A nanobody against a DUF3617 family protein

The site on this DUF3617 family protein, from a Deltaproteobacteria bacterium, is mostly beta strand, with lysines and acidic residues set among a few hydrophobic side chains. A binder has to replace the water around these polar groups and still find nonpolar surface to bury.

Target sequence: MLTTLLVLTLSAGTAFAEWTIRNDDHNSHELLKECGGKTEDWSIAGKVTKKLSIPAGATSCKITVKKTKTTCTVKDGESCTIDGSGKISKS

Starting nanobody: QVQLQESGGGLVQAGGSLRLSCAASGTSSSFGYMGWYRQAPGKERELVAGIDSDGDTEYADSVKGRFTISRDNAKNTVYLQMNSLKPEDTAVYYCAVSYKDPNYYSESSLYWGQGTQVTVSS

Computed backbone of the complex, before any changes:
Amino acid sequence: MLTTLLVLTLSAGTAFAEWTIRNDDHNSHELLKECGGKTEDWSIAGKVTKKLSIPAGATSCKITVKKTKTTCTVKDGESCTIDGSGKISKS
Amino acid sequence: QVQLQESGGGLVQAGGSLRLSCAASGTSSSFGYMGWYRQAPGKERELVAGIDSDGDTEYADSVKGRFTISRDNAKNTVYLQMNSLKPEDTAVYYCAVSYKDPNYYSESSLYWGQGTQVTVSS
């Protein structure tokens, strides 16, 4: 009796995982972005919204506002907001 | 030298639509960033929308939901679809590009187009 196990992956053909960040402050902010163990310097202008992909191999991104040291961690479909005092939180 | 050719500007009534295009020539390299800025009389130039080579986007909140940026990497061309136009969108729109990683772009590192006038009448 021969039994074959077929494993189906369902991820092909779906849209990239993505997230957003909105800066409600008029001032720009310098940020750190950490996705999947990679950290980059980043920035966002005042009153701007960014929409970004989560890199392949990562499940989340962590964003830190350098000035306030506040952080937001997002997964697919989630959002962060920087308020008027420069503090970031999940929105 | 990178040369940028904007097109698609003009006069349109409020509520109307325009599609701006900017084709880059003079290079075989792709850009890490392509975007649109605008400047109205008496105001400082402001970011409208940007897109990086991964397709990540940014928008000024004043245009989010009404404007859509896109790019065609094979043609080194960036587009701005502008819907639901308002008189306050009246400005000269400038294409801007950079080879640099989007995380390090600055206005001093951007290559700029000559601009195209967009005028929205009420």

All structures and binding changes here are computed predictions, not observations. Numbering runs sequentially along each chain, without an antibody scheme.

At the start, the binder's CDR2 and adjoining framework pair backbone to backbone with target Lys47, Thr49 and Lys51, while CDR3 meets target Glu40, Asp41 and Trp42. Each mutant is made from the best binder so far, called the parent, and compared with it.

The first mutant combines D54P in CDR2 with N103K in CDR3. Binder Asp54 has no lasting contact, while Asn103 hydrogen-bonds to target Glu40 and Trp42. The way I see the prediction, the pair is a large loss for binding. No reliable pose emerges. Proline may strain its loop, or lysine may suit this lysine-rich site poorly.

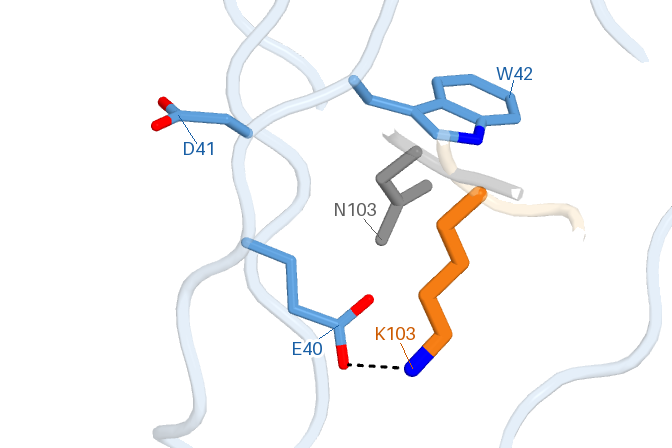
N103K beside target Glu40, Asp41 and Trp42, with the old side chain gray, the new one orange and target residues blue. Dashes in these pictures mark polar contacts in a single prediction; some don't hold up in repeat predictions, and the text doesn't count them.

D56Y and E58Y replace acidic residues in CDR2. Binder Asp56 rests on target Leu52 and hydrogen-bonds to target Ser53, and binder Glu58 forms a salt bridge with target Lys50. Relative to the parent, the pair greatly weakens the predicted association. The mutant cannot be placed with confidence, perhaps because it loses negative charge facing the target's lysines.

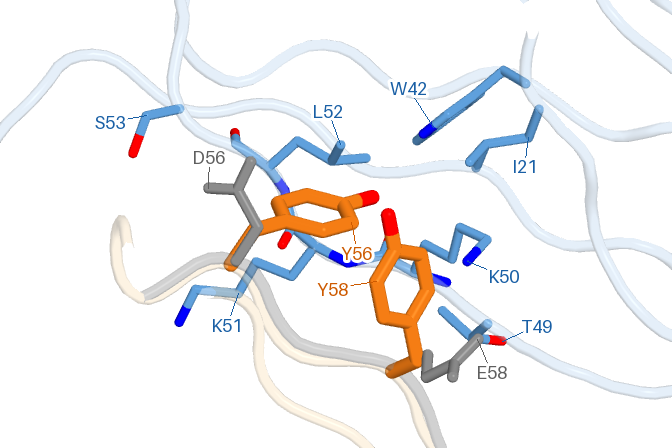
D56Y and E58Y overlaid on the parent's pose, near target Lys50, Leu52 and Ser53.

Y104N changes a CDR3 tyrosine that lies against target Asp41. The predicted binding outlook is negative. The pose becomes uncertain, and a small polar amide may be a poor substitute for the ring's bulk.

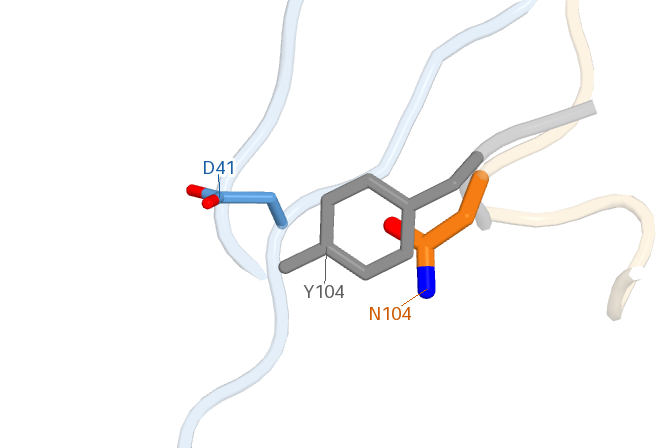
Y104N beside target Asp41.

P102Y and Y104F alter a CDR3 proline with no persistent contact and that same tyrosine on target Asp41. As I read the prediction, this is a gain for binding, and both mutations enter the parent. Binder Tyr102 grazes target Trp42 and Lys50, while binder Phe104 holds no steady contact. Such light contacts do little to explain the gain, and neither mutation can be credited alone.

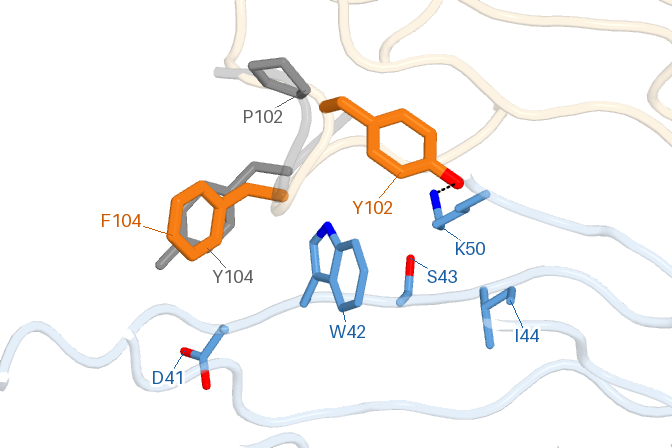
P102Y and Y104F near target Asp41, Trp42 and Lys50.

T57I and Y102W come next. Binder Thr57, in CDR2, pairs its backbone with target Lys51, and binder Tyr102 skims target Trp42 and Lys50. Relative to the parent, the modelled association weakens. Binder Ile57 keeps the backbone bond and Trp102 leans on target Lys50, so the contacts leave the loss unexplained.

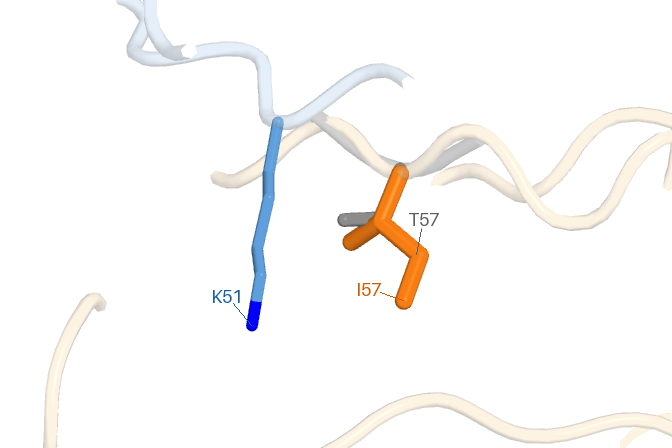
T57I beside target Lys51.

Y102W is then paired with N103D, replacing the tyrosine near target Trp42 and Lys50 and the asparagine bonded to target Glu40 and Trp42. The computed outlook for binding is negative. Binder Trp102 settles against target Trp42, but binder Asp103 loses the hydrogen bonds. Target Glu40 may repel the new carboxylate, although Y102W, shared with the previous mutant, could also be responsible.

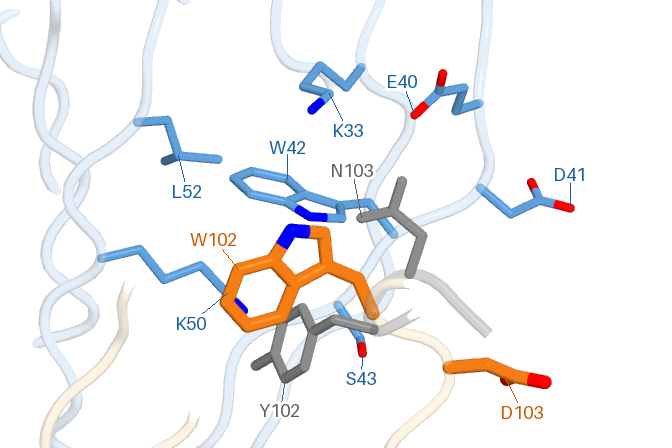
Y102W and N103D near target Glu40, Trp42 and Lys50.

D56T changes the aspartate that touches target Leu52 and bonds to the backbone of target Ser53, while F104I changes a ring with no fixed partner. I read the pair as a large predicted loss for binding. No dependable pose results. A beta-branched, uncharged residue may fit binder position 56 badly, though its effect is not isolated.

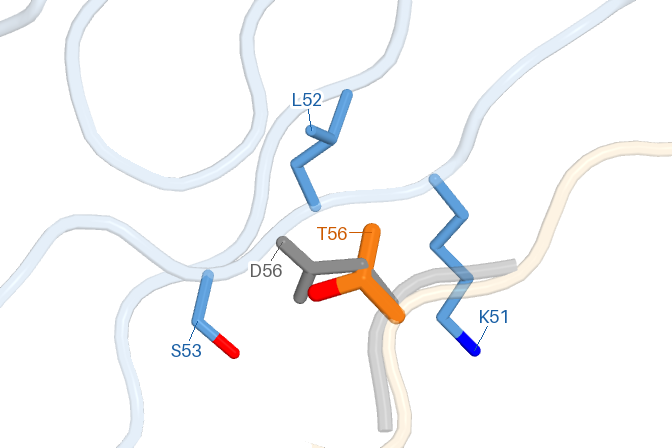
D56T overlaid on the parent's pose, with target Lys51, Leu52 and Ser53.

Y59N and N103V alter a CDR2 tyrosine whose backbone pairs with target Thr49, and the asparagine bonded to target Glu40 and Trp42. Against the parent, the association is predicted to weaken. Binder Asn59 keeps the pairing, Val103 makes a backbone bond to target Ser43, and binder Tyr102 meets target Trp42. The binder's framework residues Asp61 and Lys64 lose their packing against target Val48 and Thr49 respectively, suggesting that this end of the interface loosens.

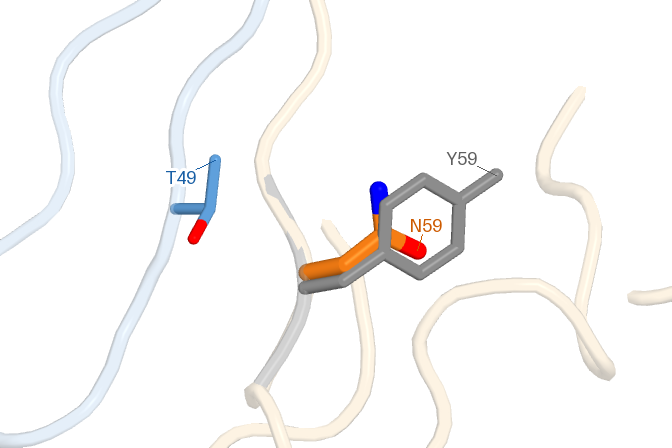
Y59N beside target Thr49.

D56V and Y102L put aliphatic side chains in place of the aspartate at target Leu52 and Ser53 and the tyrosine brushing target Trp42 and Lys50. The predicted binding outlook is strongly negative. The binder has no convincing placement. As with threonine, branching and lost charge at its position 56 are plausible causes, but the leucine may contribute.

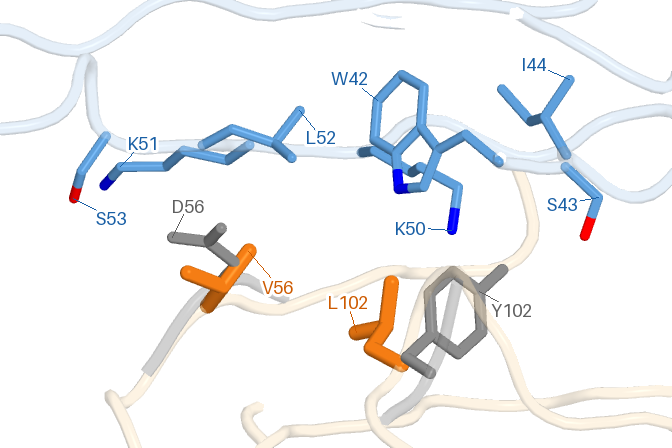
Y102L and D56V overlaid on the parent's pose, near target Trp42, Lys50, Leu52 and Ser53.

F104R puts a positive charge where the binder's phenylalanine has no steady partner. The way I see it, this is a non-event for predicted binding, and the parent stays. The arginine lies against target Asp41 without forming a salt bridge, which may be why it adds nothing.

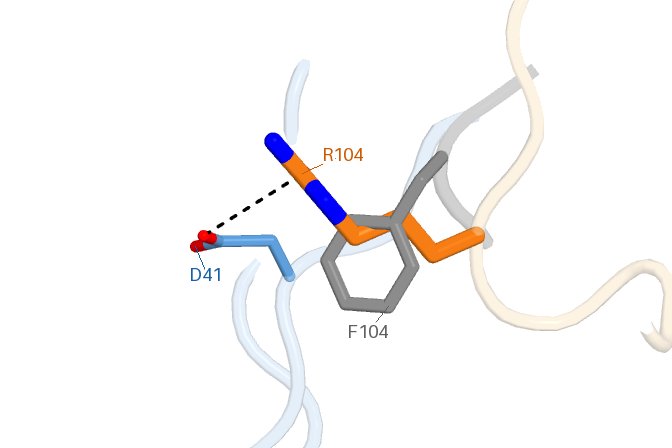
F104R beside target Asp41.

S30P changes a CDR1 serine that makes no regular contact with the target. Relative to the parent, it sharply weakens the computed association. The proline makes no contact either, so any explanation is indirect: its restricted backbone may distort CDR1 and disturb the neighbouring loops.

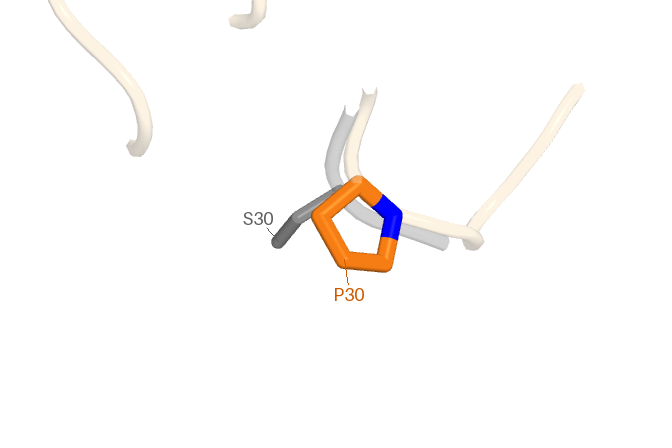
S30P, with no target residue near enough to be drawn.

T57W enlarges the CDR2 threonine that pairs with target Lys51 through its backbone. The modelled binding outlook is positive, and this mutant becomes the parent. Binder Trp57 keeps that bond and spreads over target Thr49, Lys50 and Lys51, while binder Asp56 gains packing and a salt bridge with target Lys51. The broad indole probably covers nonpolar parts of the strand that threonine and isoleucine do not reach.

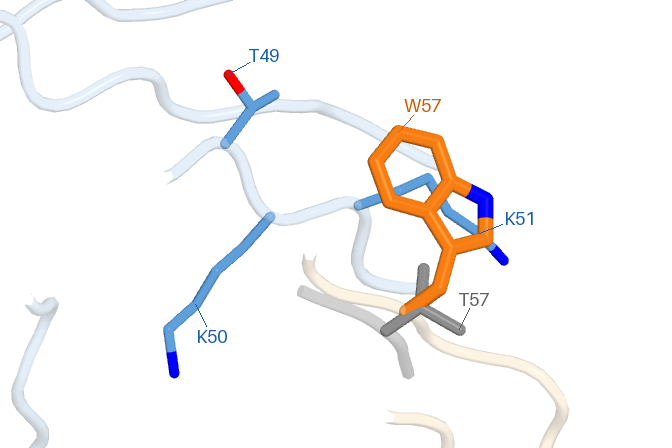
T57W with target Thr49, Lys50 and Lys51.

S53I in CDR2 and N103I in CDR3 replace residues that have no stable target contact in this parent. I take the pair as a predicted gain for binding, and both are carried forward. Binder Ile53 still has no partner, while Ile103 packs against target Leu52 and makes a backbone hydrogen bond to target Trp42. That hydrophobic contact is a plausible reason, though an indirect contribution from S53I cannot be excluded.

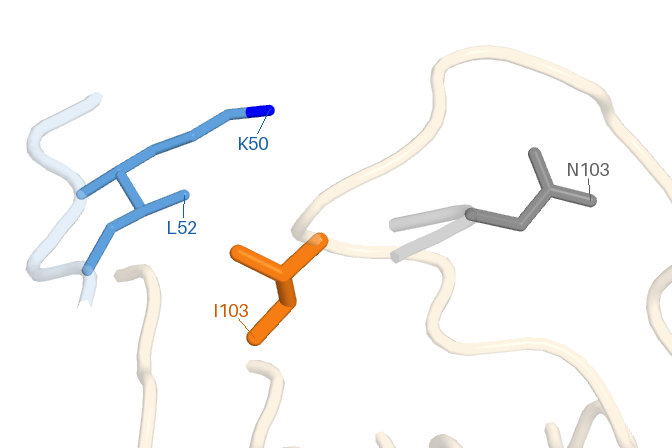
N103I near target Lys50 and Leu52, with the old binder overlaid on the new pose.

D56H and Y59H replace the aspartate now salt-bridged to target Lys51 and the tyrosine paired with target Thr49. Compared with the parent, the expected association is weaker. Binder His56 keeps the bonds to target Ser53, and binder His59 keeps its backbone pairing, but the salt bridge goes. Binder Trp57 also leaves target Lys50, and binder Asp61 loses some of its hold on target Val48 and Thr49. Lost charge and a looser strand may both matter.

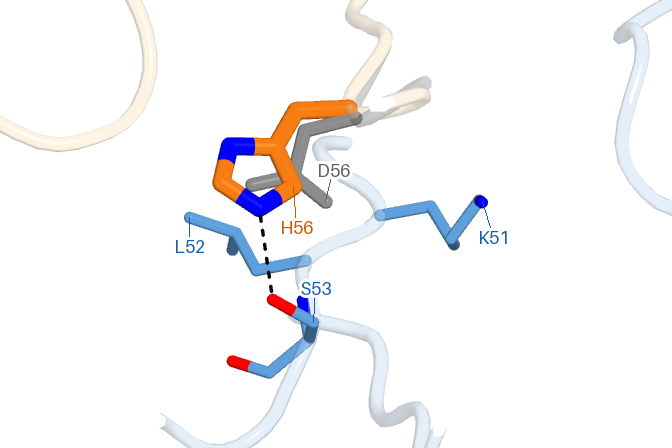
D56H with target Lys51, Leu52 and Ser53.

F104L changes a CDR3 residue that now makes a backbone hydrogen bond to target Trp42. The predicted binding outlook is neutral, so phenylalanine stays. The leucine trades that bond for contact with target Leu52, and binder Asp56 stops packing against target Lys51. These changes may roughly cancel.

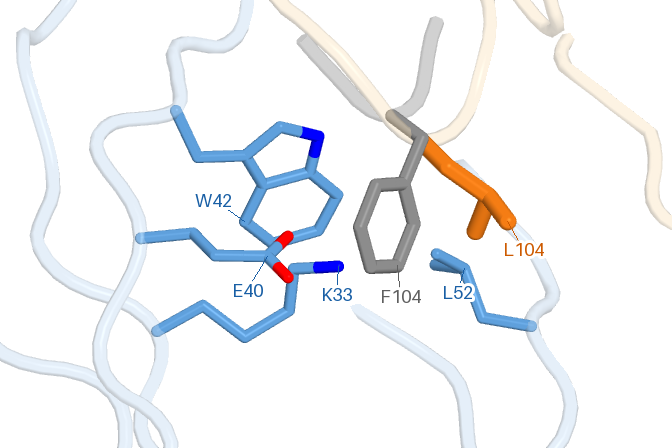
F104L near target Glu40, Trp42 and Leu52.

S106N alters a CDR3 serine that only brushes target Trp42 and Ser43. As I see it, the mutation makes no real difference to modelled binding, and it is not kept. The asparagine finds no steady partner, and there was probably little to lose.

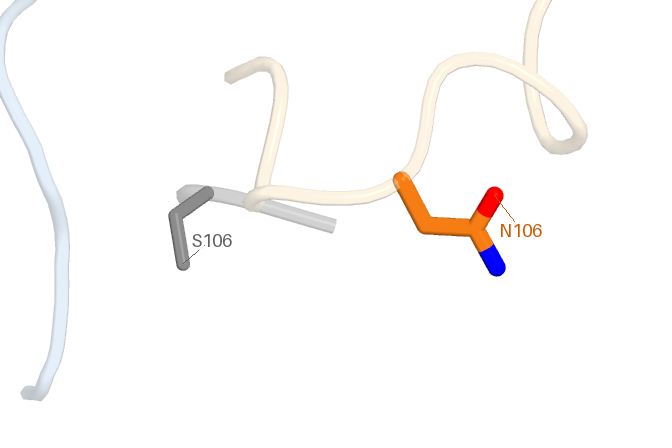
S106N, with the old binder overlaid on the new pose and no target residue close enough to draw.

G55Y in CDR2 and F104P in CDR3 change residues with backbone hydrogen bonds to target Lys51 and Trp42 respectively. Relative to the parent, the pair weakens the predicted association. Both bonds vanish, leaving the tyrosine grazing target Lys51 and the proline grazing target Ser43. Binder Ile103 also loses its bond to target Trp42, although binder Tyr102 gains packing there. Removing glycine and adding proline both restrict the backbone, which may spoil its bonding geometry.

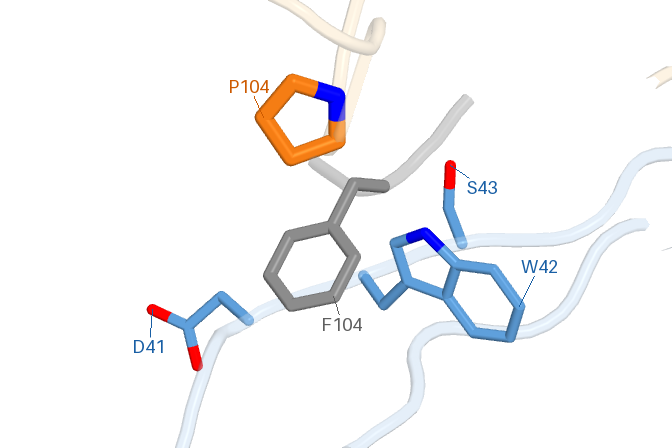
F104P near target Asp41, Trp42 and Ser43, with the old binder overlaid on the new pose.

D56L and I103V change the aspartate that engages target Lys51, Leu52 and Ser53 and the isoleucine that meets target Leu52 and Trp42. The computed binding outlook is negative. Binder Leu56 lies against target Glu18, Lys51 and Leu52 without the aspartate's polar bonds, and binder Val103 touches target Trp42 but not Leu52. Binder Gly55 loses its backbone bond too. New contacts from binder Tyr102 to target Lys50 and Lys51 apparently do not compensate.

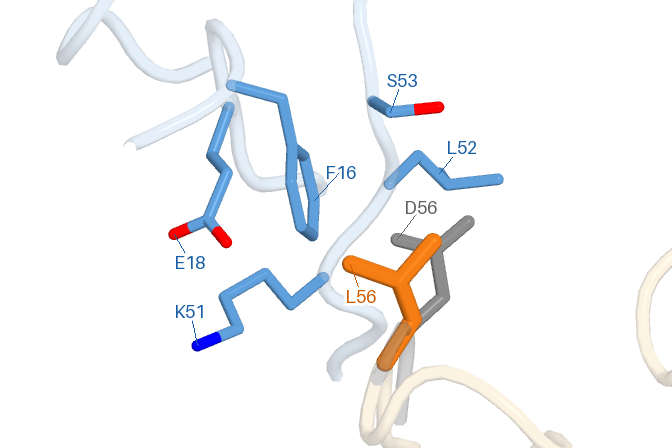
D56L with target Glu18, Lys51, Leu52 and Ser53.

The best design carries S53I, T57W, P102Y, N103I and Y104F. It is predicted to bind far better than the starting nanobody, with a confidently modelled interface.

Final sequence: QVQLQESGGGLVQAGGSLRLSCAASGTSSSFGYMGWYRQAPGKERELVAGIDIDGDWEYADSVKGRFTISRDNAKNTVYLQMNSLKPEDTAVYYCAVSYKDYIFYSESSLYWGQGTQVTVSS

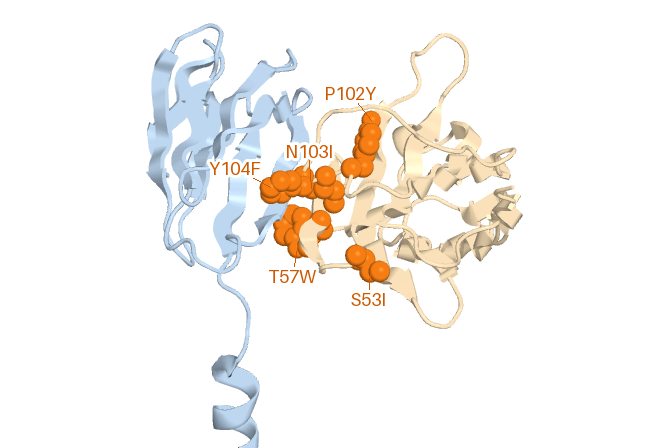
The final complex, with the target pale blue, the binder pale orange and side chains that differ from the start as orange spheres.

The predictions favor a binder that pairs with the target strand from Lys47 to Ser53 through the backbones of binder residues 57, 59 and 61. Along that strand they favor a broad aromatic side chain at binder position 57, the only gain traced to a single mutation, flanked by acidic residues at 56 and 58 that face target Lys51 and Lys50. Every replacement of binder Asp56 fares worse, though always alongside another mutation.

In CDR3, the favored combination has tyrosine at 102 and isoleucine at 103, the latter reaching target Leu52, with backbone bonds to target Trp42. Binder position 104 accepts phenylalanine, leucine or arginine, whereas asparagine does worse than tyrosine. The predictions argue against proline at binder position 30 and, less certainly because the mutations come in pairs, against proline at 54 or 104, tryptophan at 102, valine at 103, and replacing binder Gly55 or Tyr59.